The target is a bacterial ABM domain-containing protein. The binder, a nanobody, addresses a mostly helical site on it, rich in arginine and lysine and bordered by a loop.

Target sequence: MIVRIVCMSFDEAHIDTFLRLFDSYKEQIRSFDGCLHLELLQQESTPSVFFTYSHWRDEAALENYRQSELFRKVWGETKKYFNRQPQAWSLKRHHCLP

Starting nanobody: QVQLVESGGGLVQPGGSLRLSCAASGSIFKIQEMGWYRQAPGEQRESVASMASRGTPLYADSVKGRFTISRDNAKNTVALQMNSLKPEDTAVYYCHADAELRGGVGVYWGQGTQVTVSS

In silico complex, binder last:
């Protein structure tokens, strides 16, 4: 299982646009083969910064998503609004405590 | 980082053809996707065509059958063959690339090349 975190930064004027875009695609992303979990998180101290937090079955499942028409449409629309380079990490989960 | 340089824009009559080229240079680990966006005055930038490292090209519905994207991974170049051009294709065309960097992703845009379809 892969934990994927993506950090995206926007101008404040684009926050609502991004939220509406994510809202329109979130269920398609969550239902993509190999997606096990999906959250959208907003930074408290800097509300124009967002994170997606997702779980993928394996690296092949994540790569299939990233190569998919779905990802290319969602990312293609989202990246137009970035005010700085995004960051992304693929992480191995060592512990998960209740 | 990554720089994108477009070429091939210009003025052409309706029904004509143009070929756009874009070369990526810089500190590149892997280019995940290359493609083209366009923006007409007063409009939002829109996706025209793209190629990921795997999979089939994607095209906007308005250009399917008329435009063909091709990619040379060894040279980190992408080209857009535009046939049967219409006045509504008039826009600034931007090369774009998604690159994988050590520990992250990068999203890069060219400066744009003007395409004008007019009699």

Numbering is sequential along each chain rather than by an antibody scheme, and edited positions always belong to the binder. Every structure and outcome below is a computational prediction, not a laboratory measurement. Each mutant is made from, and compared with, the best design so far, called the incumbent.

## Mutant 1

The edits are S to T at position 53, which hydrogen-bonds to target Q67, and D to S at 98, which bonds to target W75 and forms a salt bridge with K79. Adding them is predicted to make binding much weaker. T53 retains Q67 and S98 hydrogen-bonds to both old partners, so the missing salt bridge is the likely cost.

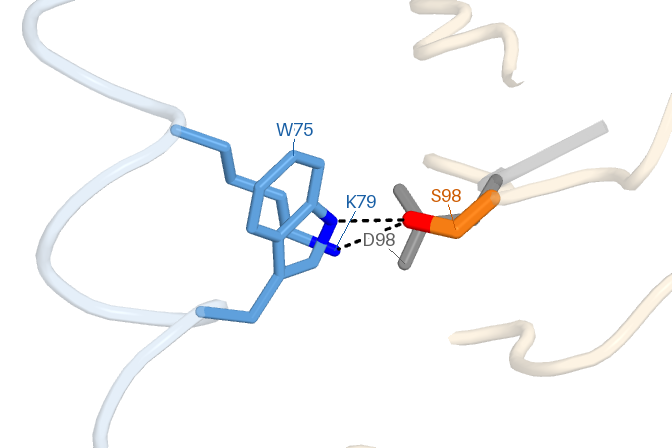
D to S at position 98 beside target W75 and K79, with the old side chain gray, the new orange and target residues blue. Here and below, any dashes link polar atoms that lie close in one sampled model; the text counts only contacts that most of the models share.

## Mutant 2

R to H at position 54 and T to Y at 56 alter CDR2 residues whose backbones bond to target Q67 and R72, respectively. Predicted binding stays put, and the incumbent remains. H54 only packs against Q67, while Y56 keeps its backbone bond, which probably depends little on the side chain.

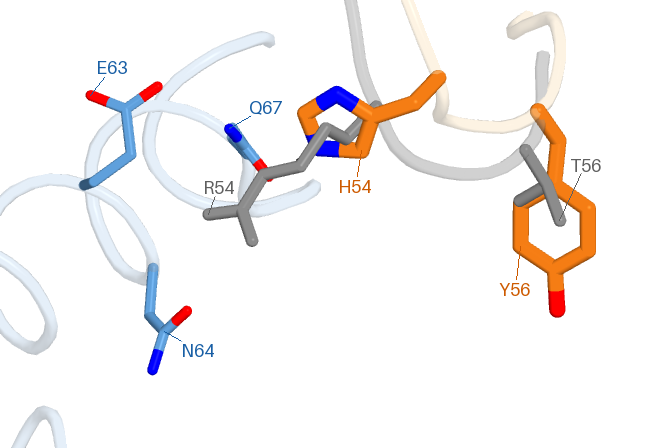
R to H at position 54 and T to Y at 56, with target E63, N64 and Q67.

## Mutant 3

A to Y at position 52, which rests on target R72, accompanies D to K at 98, the partner of target K79. This mutant is expected to bind far more weakly than the incumbent. No reliable pose emerges, so charge repulsion at 98 and crowding at 52 remain conjectures.

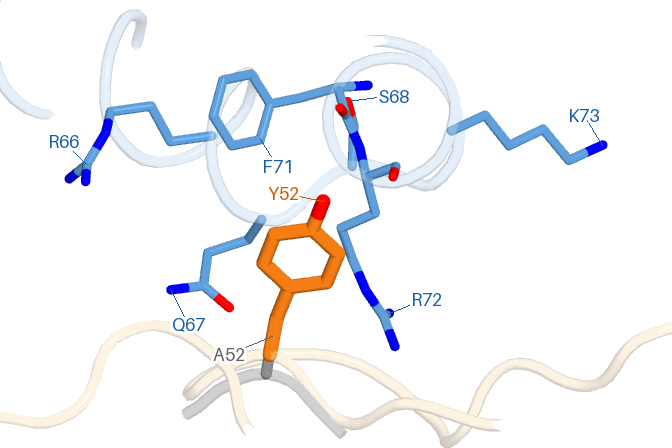
A to Y at position 52, laid onto the earlier design's pose near target Q67 and R72.

## Mutant 4

CDR3 receives D to E at position 98, G to D at 103 and V to I at 107. D98 engages target W75 and K79, G103 has no steady partner, and V107 lies against target W75, K79, F82 and P86. These edits are predicted to weaken binding. E98 and I107 preserve the main contacts and D103 hardly engages, but binder Y37 and V105 lose some packing, suggesting that the larger side chains disturb a close fit.

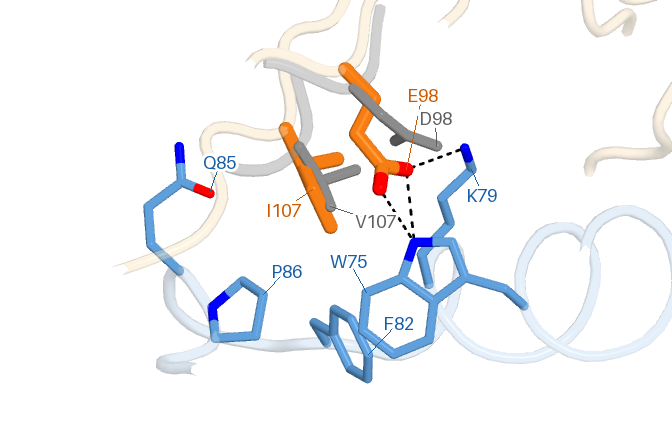
V to I at position 107 and D to E at 98, with target W75, K79, F82 and P86.

## Mutant 5

E to W at position 100 removes an acid paired with target R66 but close to target E63, while G to A at 103 alters an unengaged residue. Modelled binding holds level, and neither edit is kept. W100 packs against R66, perhaps offsetting the lost salt bridge, and A103 grazes target A88.

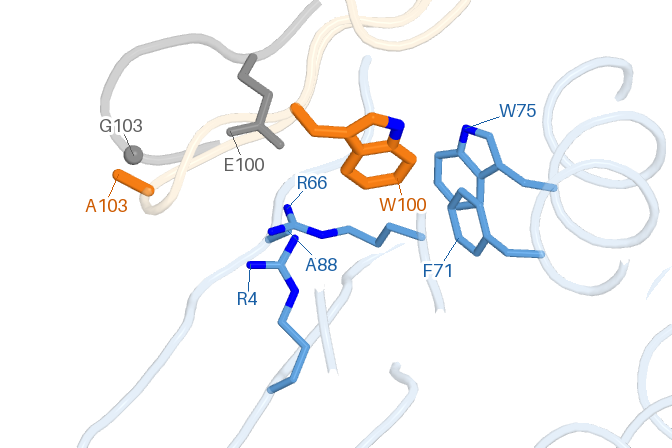
E to W at position 100 and G to A at 103, with target R66, W75 and A88.

## Mutant 6

E to D at position 100 shortens that same acid, and V to F at 105 enlarges a residue lying on target P86 and A88. The mutant is expected to bind more strongly and becomes the incumbent. D100 keeps the R66 bridge without approaching E63, while F105 reaches target W75 as well as P86. Reduced repulsion, aromatic packing or both could be responsible.

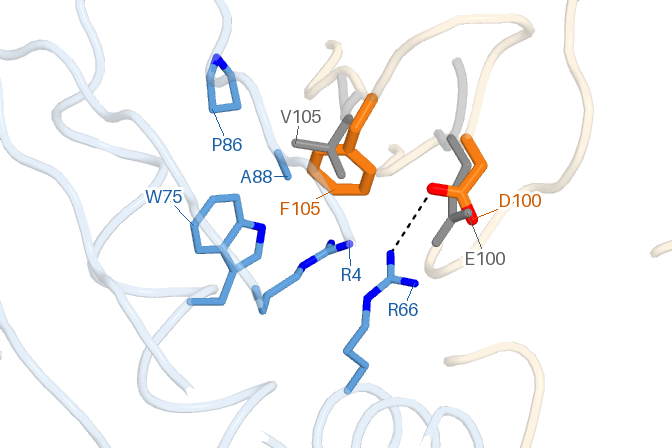
V to F at position 105 and E to D at 100, with target R66, W75 and P86.

## Mutant 7

S to Y at position 53 and D to T at 100 replace the hydrogen-bond partner of target Q67 and the salt-bridge partner of target R66. Adding them is predicted to tighten binding, and both are carried forward. Y53 only brushes Q67 and T100 has no stable contact. Binder E33 gains packing against target R72, but the contacts do not readily explain the improvement.

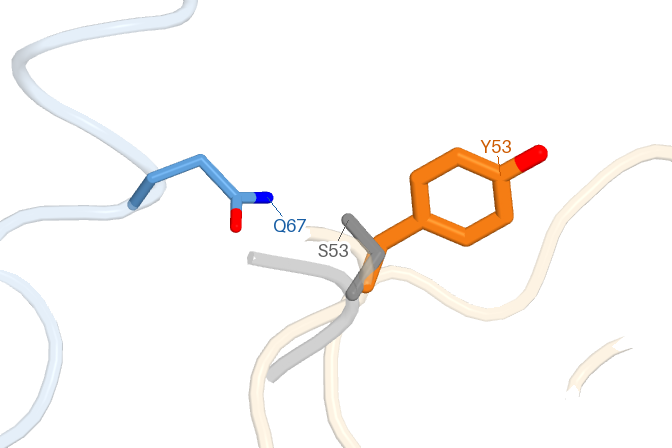
S to Y at position 53, beside target Q67.

## Mutant 8

The edits are A to L at position 52, against target R72; Y to W at 53, at the edge of target Q67; and D to S at 98, bonded to target W75 and K79. Predicted binding falls sharply. The complex cannot be placed with confidence, although removal of the acid at 98 is again a plausible cause.

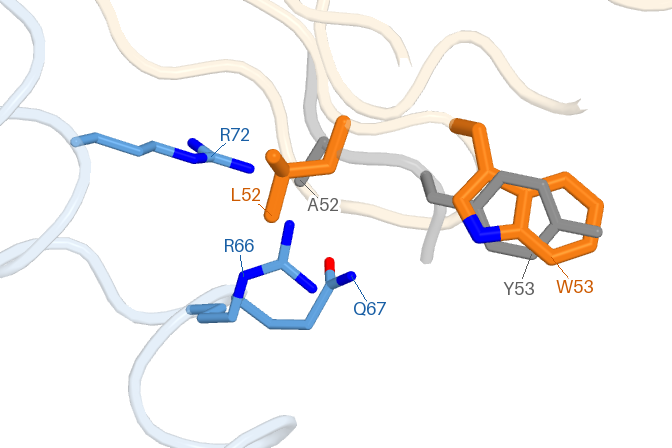
A to L at position 52 and Y to W at 53, with target R66, Q67 and R72.

## Mutant 9

E to D at position 33 shortens a CDR1 acid bridging target R72 and K79, and Y to I at 108 changes a marginal neighbour of target Q85. The mutant is predicted to bind more weakly. D33 reaches only R72, I108 has no steady partner, and binder R54 loses target N64 and Q67. The shorter acid may shift how the binder sits.

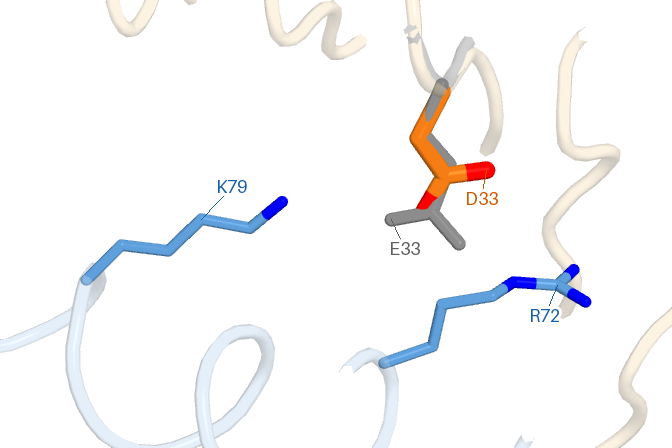
E to D at position 33, with target R72 and K79.

## Mutant 10

This mutant combines R to L at position 54, bonded to target N64 and Q67; F to L at 105, on target W75, P86 and A88; and Y to K at 108, near target Q85. Together they are expected to weaken binding. Packing at these positions persists, but L54 makes no hydrogen bonds and binder D98 loses its bond to W75, which may contribute.

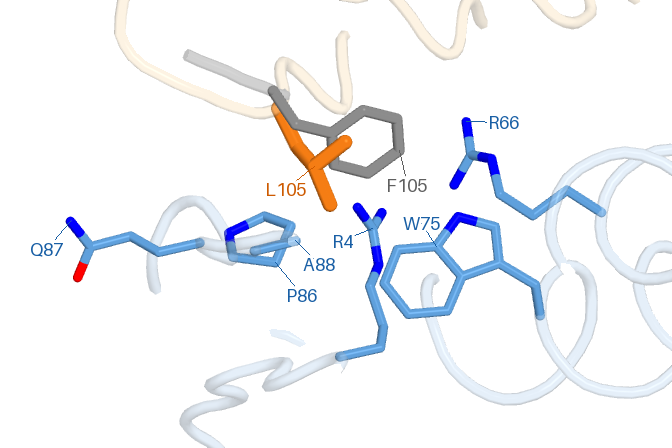
F to L at position 105, with target W75, P86 and A88.

## Mutant 11

S to I at position 50 replaces a serine bonded to target R72 through both backbone and side chain. V to I at 107 enlarges the valine on target W75, K79, F82 and P86. Computed binding drops steeply. I50 loses both bonds, binder T56 also releases R72, and I107 leaves W75. Bulk at 50 probably disrupts the bonding around R72, though I107 may share the cost.

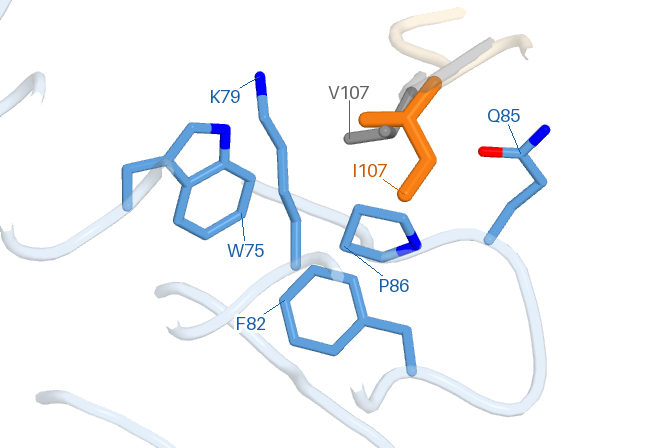
V to I at position 107, with target W75, K79, F82 and P86.

## Mutant 12

R to N at position 54 shortens the partner of target N64 and Q67, and F to V at 105 trims the contact with target W75, P86 and A88. Binding is expected to be on par with the incumbent, which is retained. N54 skims Q67, V105 keeps only P86, and binder E33 loses its bridge to target K79. The lost contacts appear dispensable here, perhaps offset by new packing of binder D98 against K79.

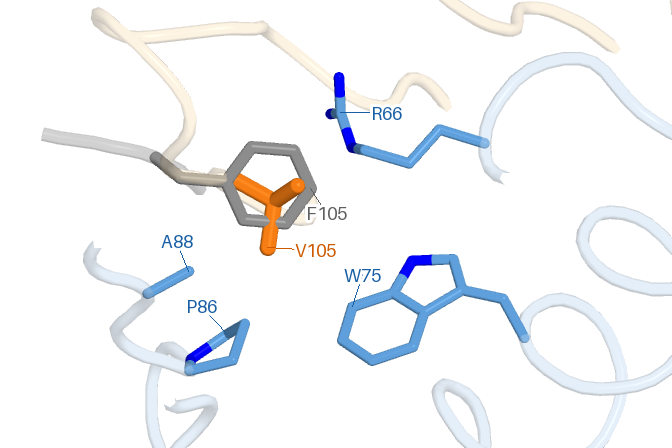
F to V at position 105, with target W75, P86 and A88.

## Mutant 13

E to N at position 33 neutralizes the partner of target R72 and K79. It comes with R to Y at 54, bonded to target N64 and Q67, and Y to R at 108, near target Q85. These edits are predicted to make binding far weaker. No dependable pose results; losing an acid that faces two basic residues is a reasonable suspect.

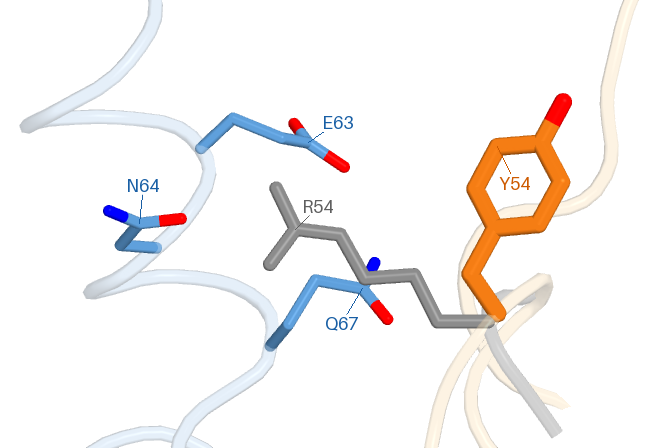
R to Y at position 54, laid onto the earlier design's pose near target E63, N64 and Q67.

## Mutant 14

The edits are Q to E at position 32, which lies against target R66; A to G at 52, against target R72; and H to Q at 96, bonded to target K79. Predicted binding rises, and all three enter the incumbent. E32 forms a salt bridge with R66 despite nearby target E63, G52 makes little contact, and Q96 both bonds to and packs against K79. Better engagement of the basic residues may explain the gain, but no edit can be credited alone.

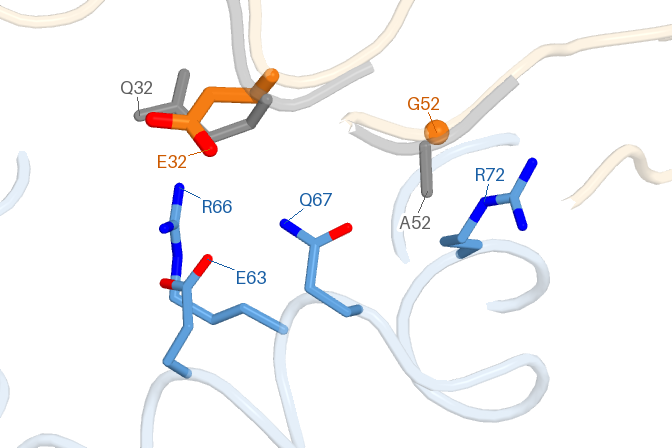
Q to E at position 32 and A to G at 52, with target E63, R66, Q67 and R72.

## Mutant 15

E to L at position 32 removes the acid paired with target R66, and G to Y at 52 adds a ring where glycine scarcely meets target Q67 and R72. The mutant is expected to bind more weakly. L32 disengages, while Y52 bonds to target E63 and packs widely as binder E33 and R54 lose contacts. The added packing apparently cannot repay the lost bridge and disturbed neighbours.

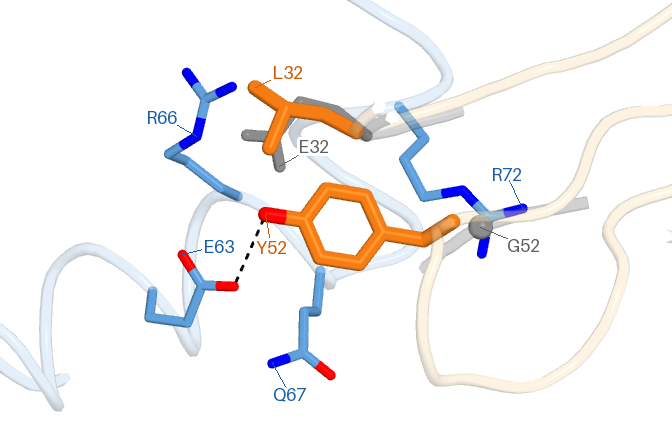
G to Y at position 52 and E to L at 32, with target E63, R66, Q67 and R72.

## Mutant 16

M to Q at position 51 and P to Y at 57 alter residues on the fringe of target R72, while R to Y at 54 replaces the contact with target N64 and Q67. Adding them is predicted to weaken binding. Q51 and Y57 stay peripheral, and Y54 keeps Q67 but loses N64. These modest contact changes leave the decline largely unexplained.

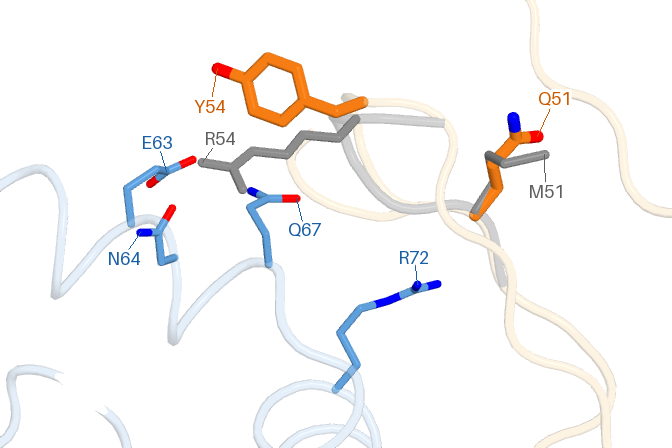
R to Y at position 54 and M to Q at 51, with target N64, Q67 and R72.

## Mutant 17

The edits are T to N at position 56, backbone-bonded to target R72; F to H at 105, on target W75 and P86; and G to E at 106, just reaching target Q85. Modelled binding goes down. N56 keeps its bond, H105 trades P86 for a hydrogen bond to target R66, and E106 rests on Q85. The cost may be indirect, since binder E33 loses its bridge to target K79 and binder D98 its bond to W75.

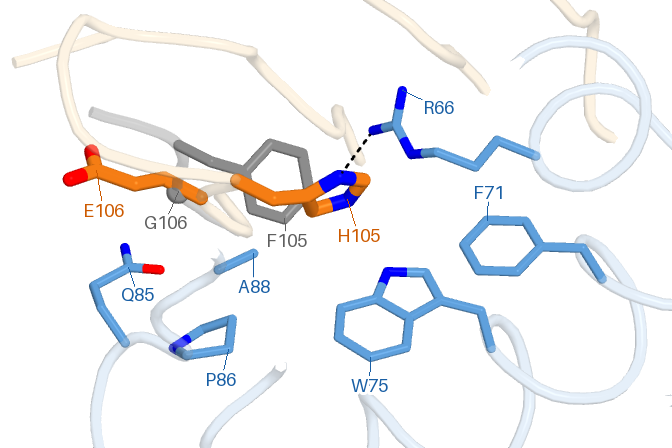
F to H at position 105 and G to E at 106, with target R66, W75, Q85 and P86.

## Mutant 18

R to V at position 54, which contacts target N64 and Q67, joins L to F at 58, on target E69, R72 and K73, and V to L at 107, on target K79, F82 and P86. Binding is expected to be far weaker than the incumbent's. All three keep their packing partners, but V54 lacks the N64 bond and binder S50 loses both bonds to R72. The larger residues at 58 and 107 may unseat the interface.

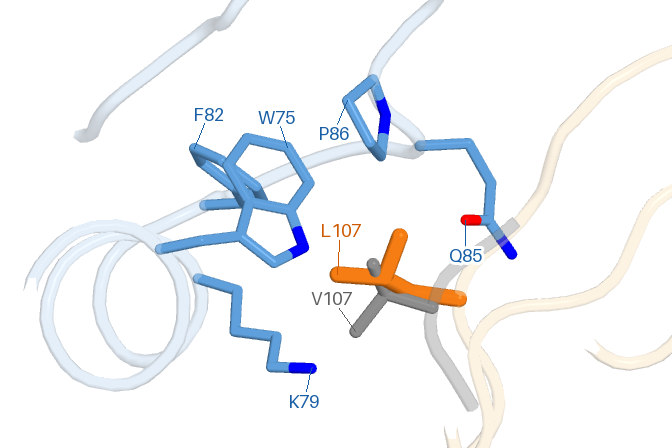
V to L at position 107, with target K79, F82 and P86.

## Mutant 19

G to L at position 52 and G to Y at 106 enlarge residues in faint contact with target Q67 and R72, and with Q85, respectively. L to I at 58 reshapes the side chain spanning target E69, R72 and K73. The combination is predicted to make binding much weaker. L52 and Y106 now pack against their neighbours, but I58 retains only R72, and binder E33, Y37 and R54 each lose a contact. Crowding and reduced helix coverage are both plausible causes.

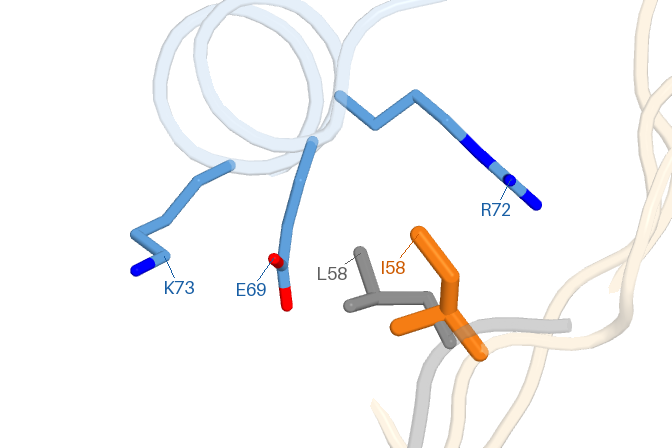
L to I at position 58, with target E69, R72 and K73.

## What the predictions favor

The best design overall is mutant 14, predicted to bind far better than the start, with a confidently modelled interface. It carries Q to E at position 32, A to G at 52, S to Y at 53, H to Q at 96, E to T at 100 and V to F at 105.

Final nanobody: QVQLVESGGGLVQPGGSLRLSCAASGSIFKIEEMGWYRQAPGEQRESVASMGYRGTPLYADSVKGRFTISRDNAKNTVALQMNSLKPEDTAVYYCQADATLRGGFGVYWGQGTQVTVSS

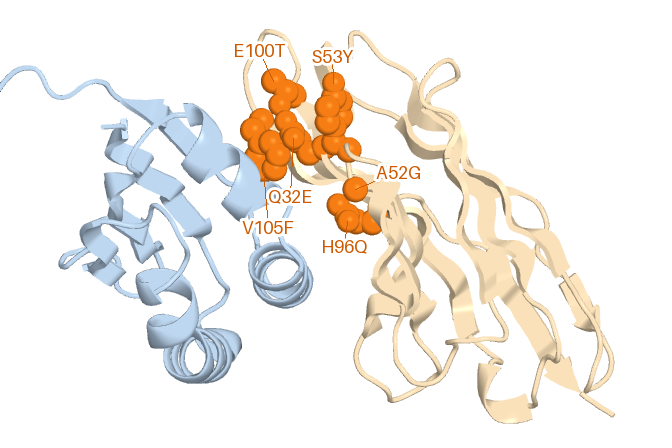
The final complex, with the target pale blue, the binder pale orange and side chains that differ from the start as orange spheres.

Because the edits always come in groups, preferences at single positions are inferences. The predictions chiefly favor acids matched to the target's basic residues: binder E32 for R66, E33 for R72 and K79, and D98 for K79, with a hydrogen bond to W75. Every mutant altering 33 or 98 fares worse, even when the charge is kept, so length seems to matter too.

Around target R72, they favor a small hydrogen-bonding serine at binder position 50, minimal bulk at 52 and leucine at 58. Near target W75, K79 and P86, they favor polar Q96, compact V107 and, less strictly, aromatic F105, supported by framework Y37 and W109. Positions 54, 56 and 100 accept some variation. The changes to avoid are removing or resizing the central acids and enlarging 50, 52 or 107, even where the larger side chain gains contacts of its own.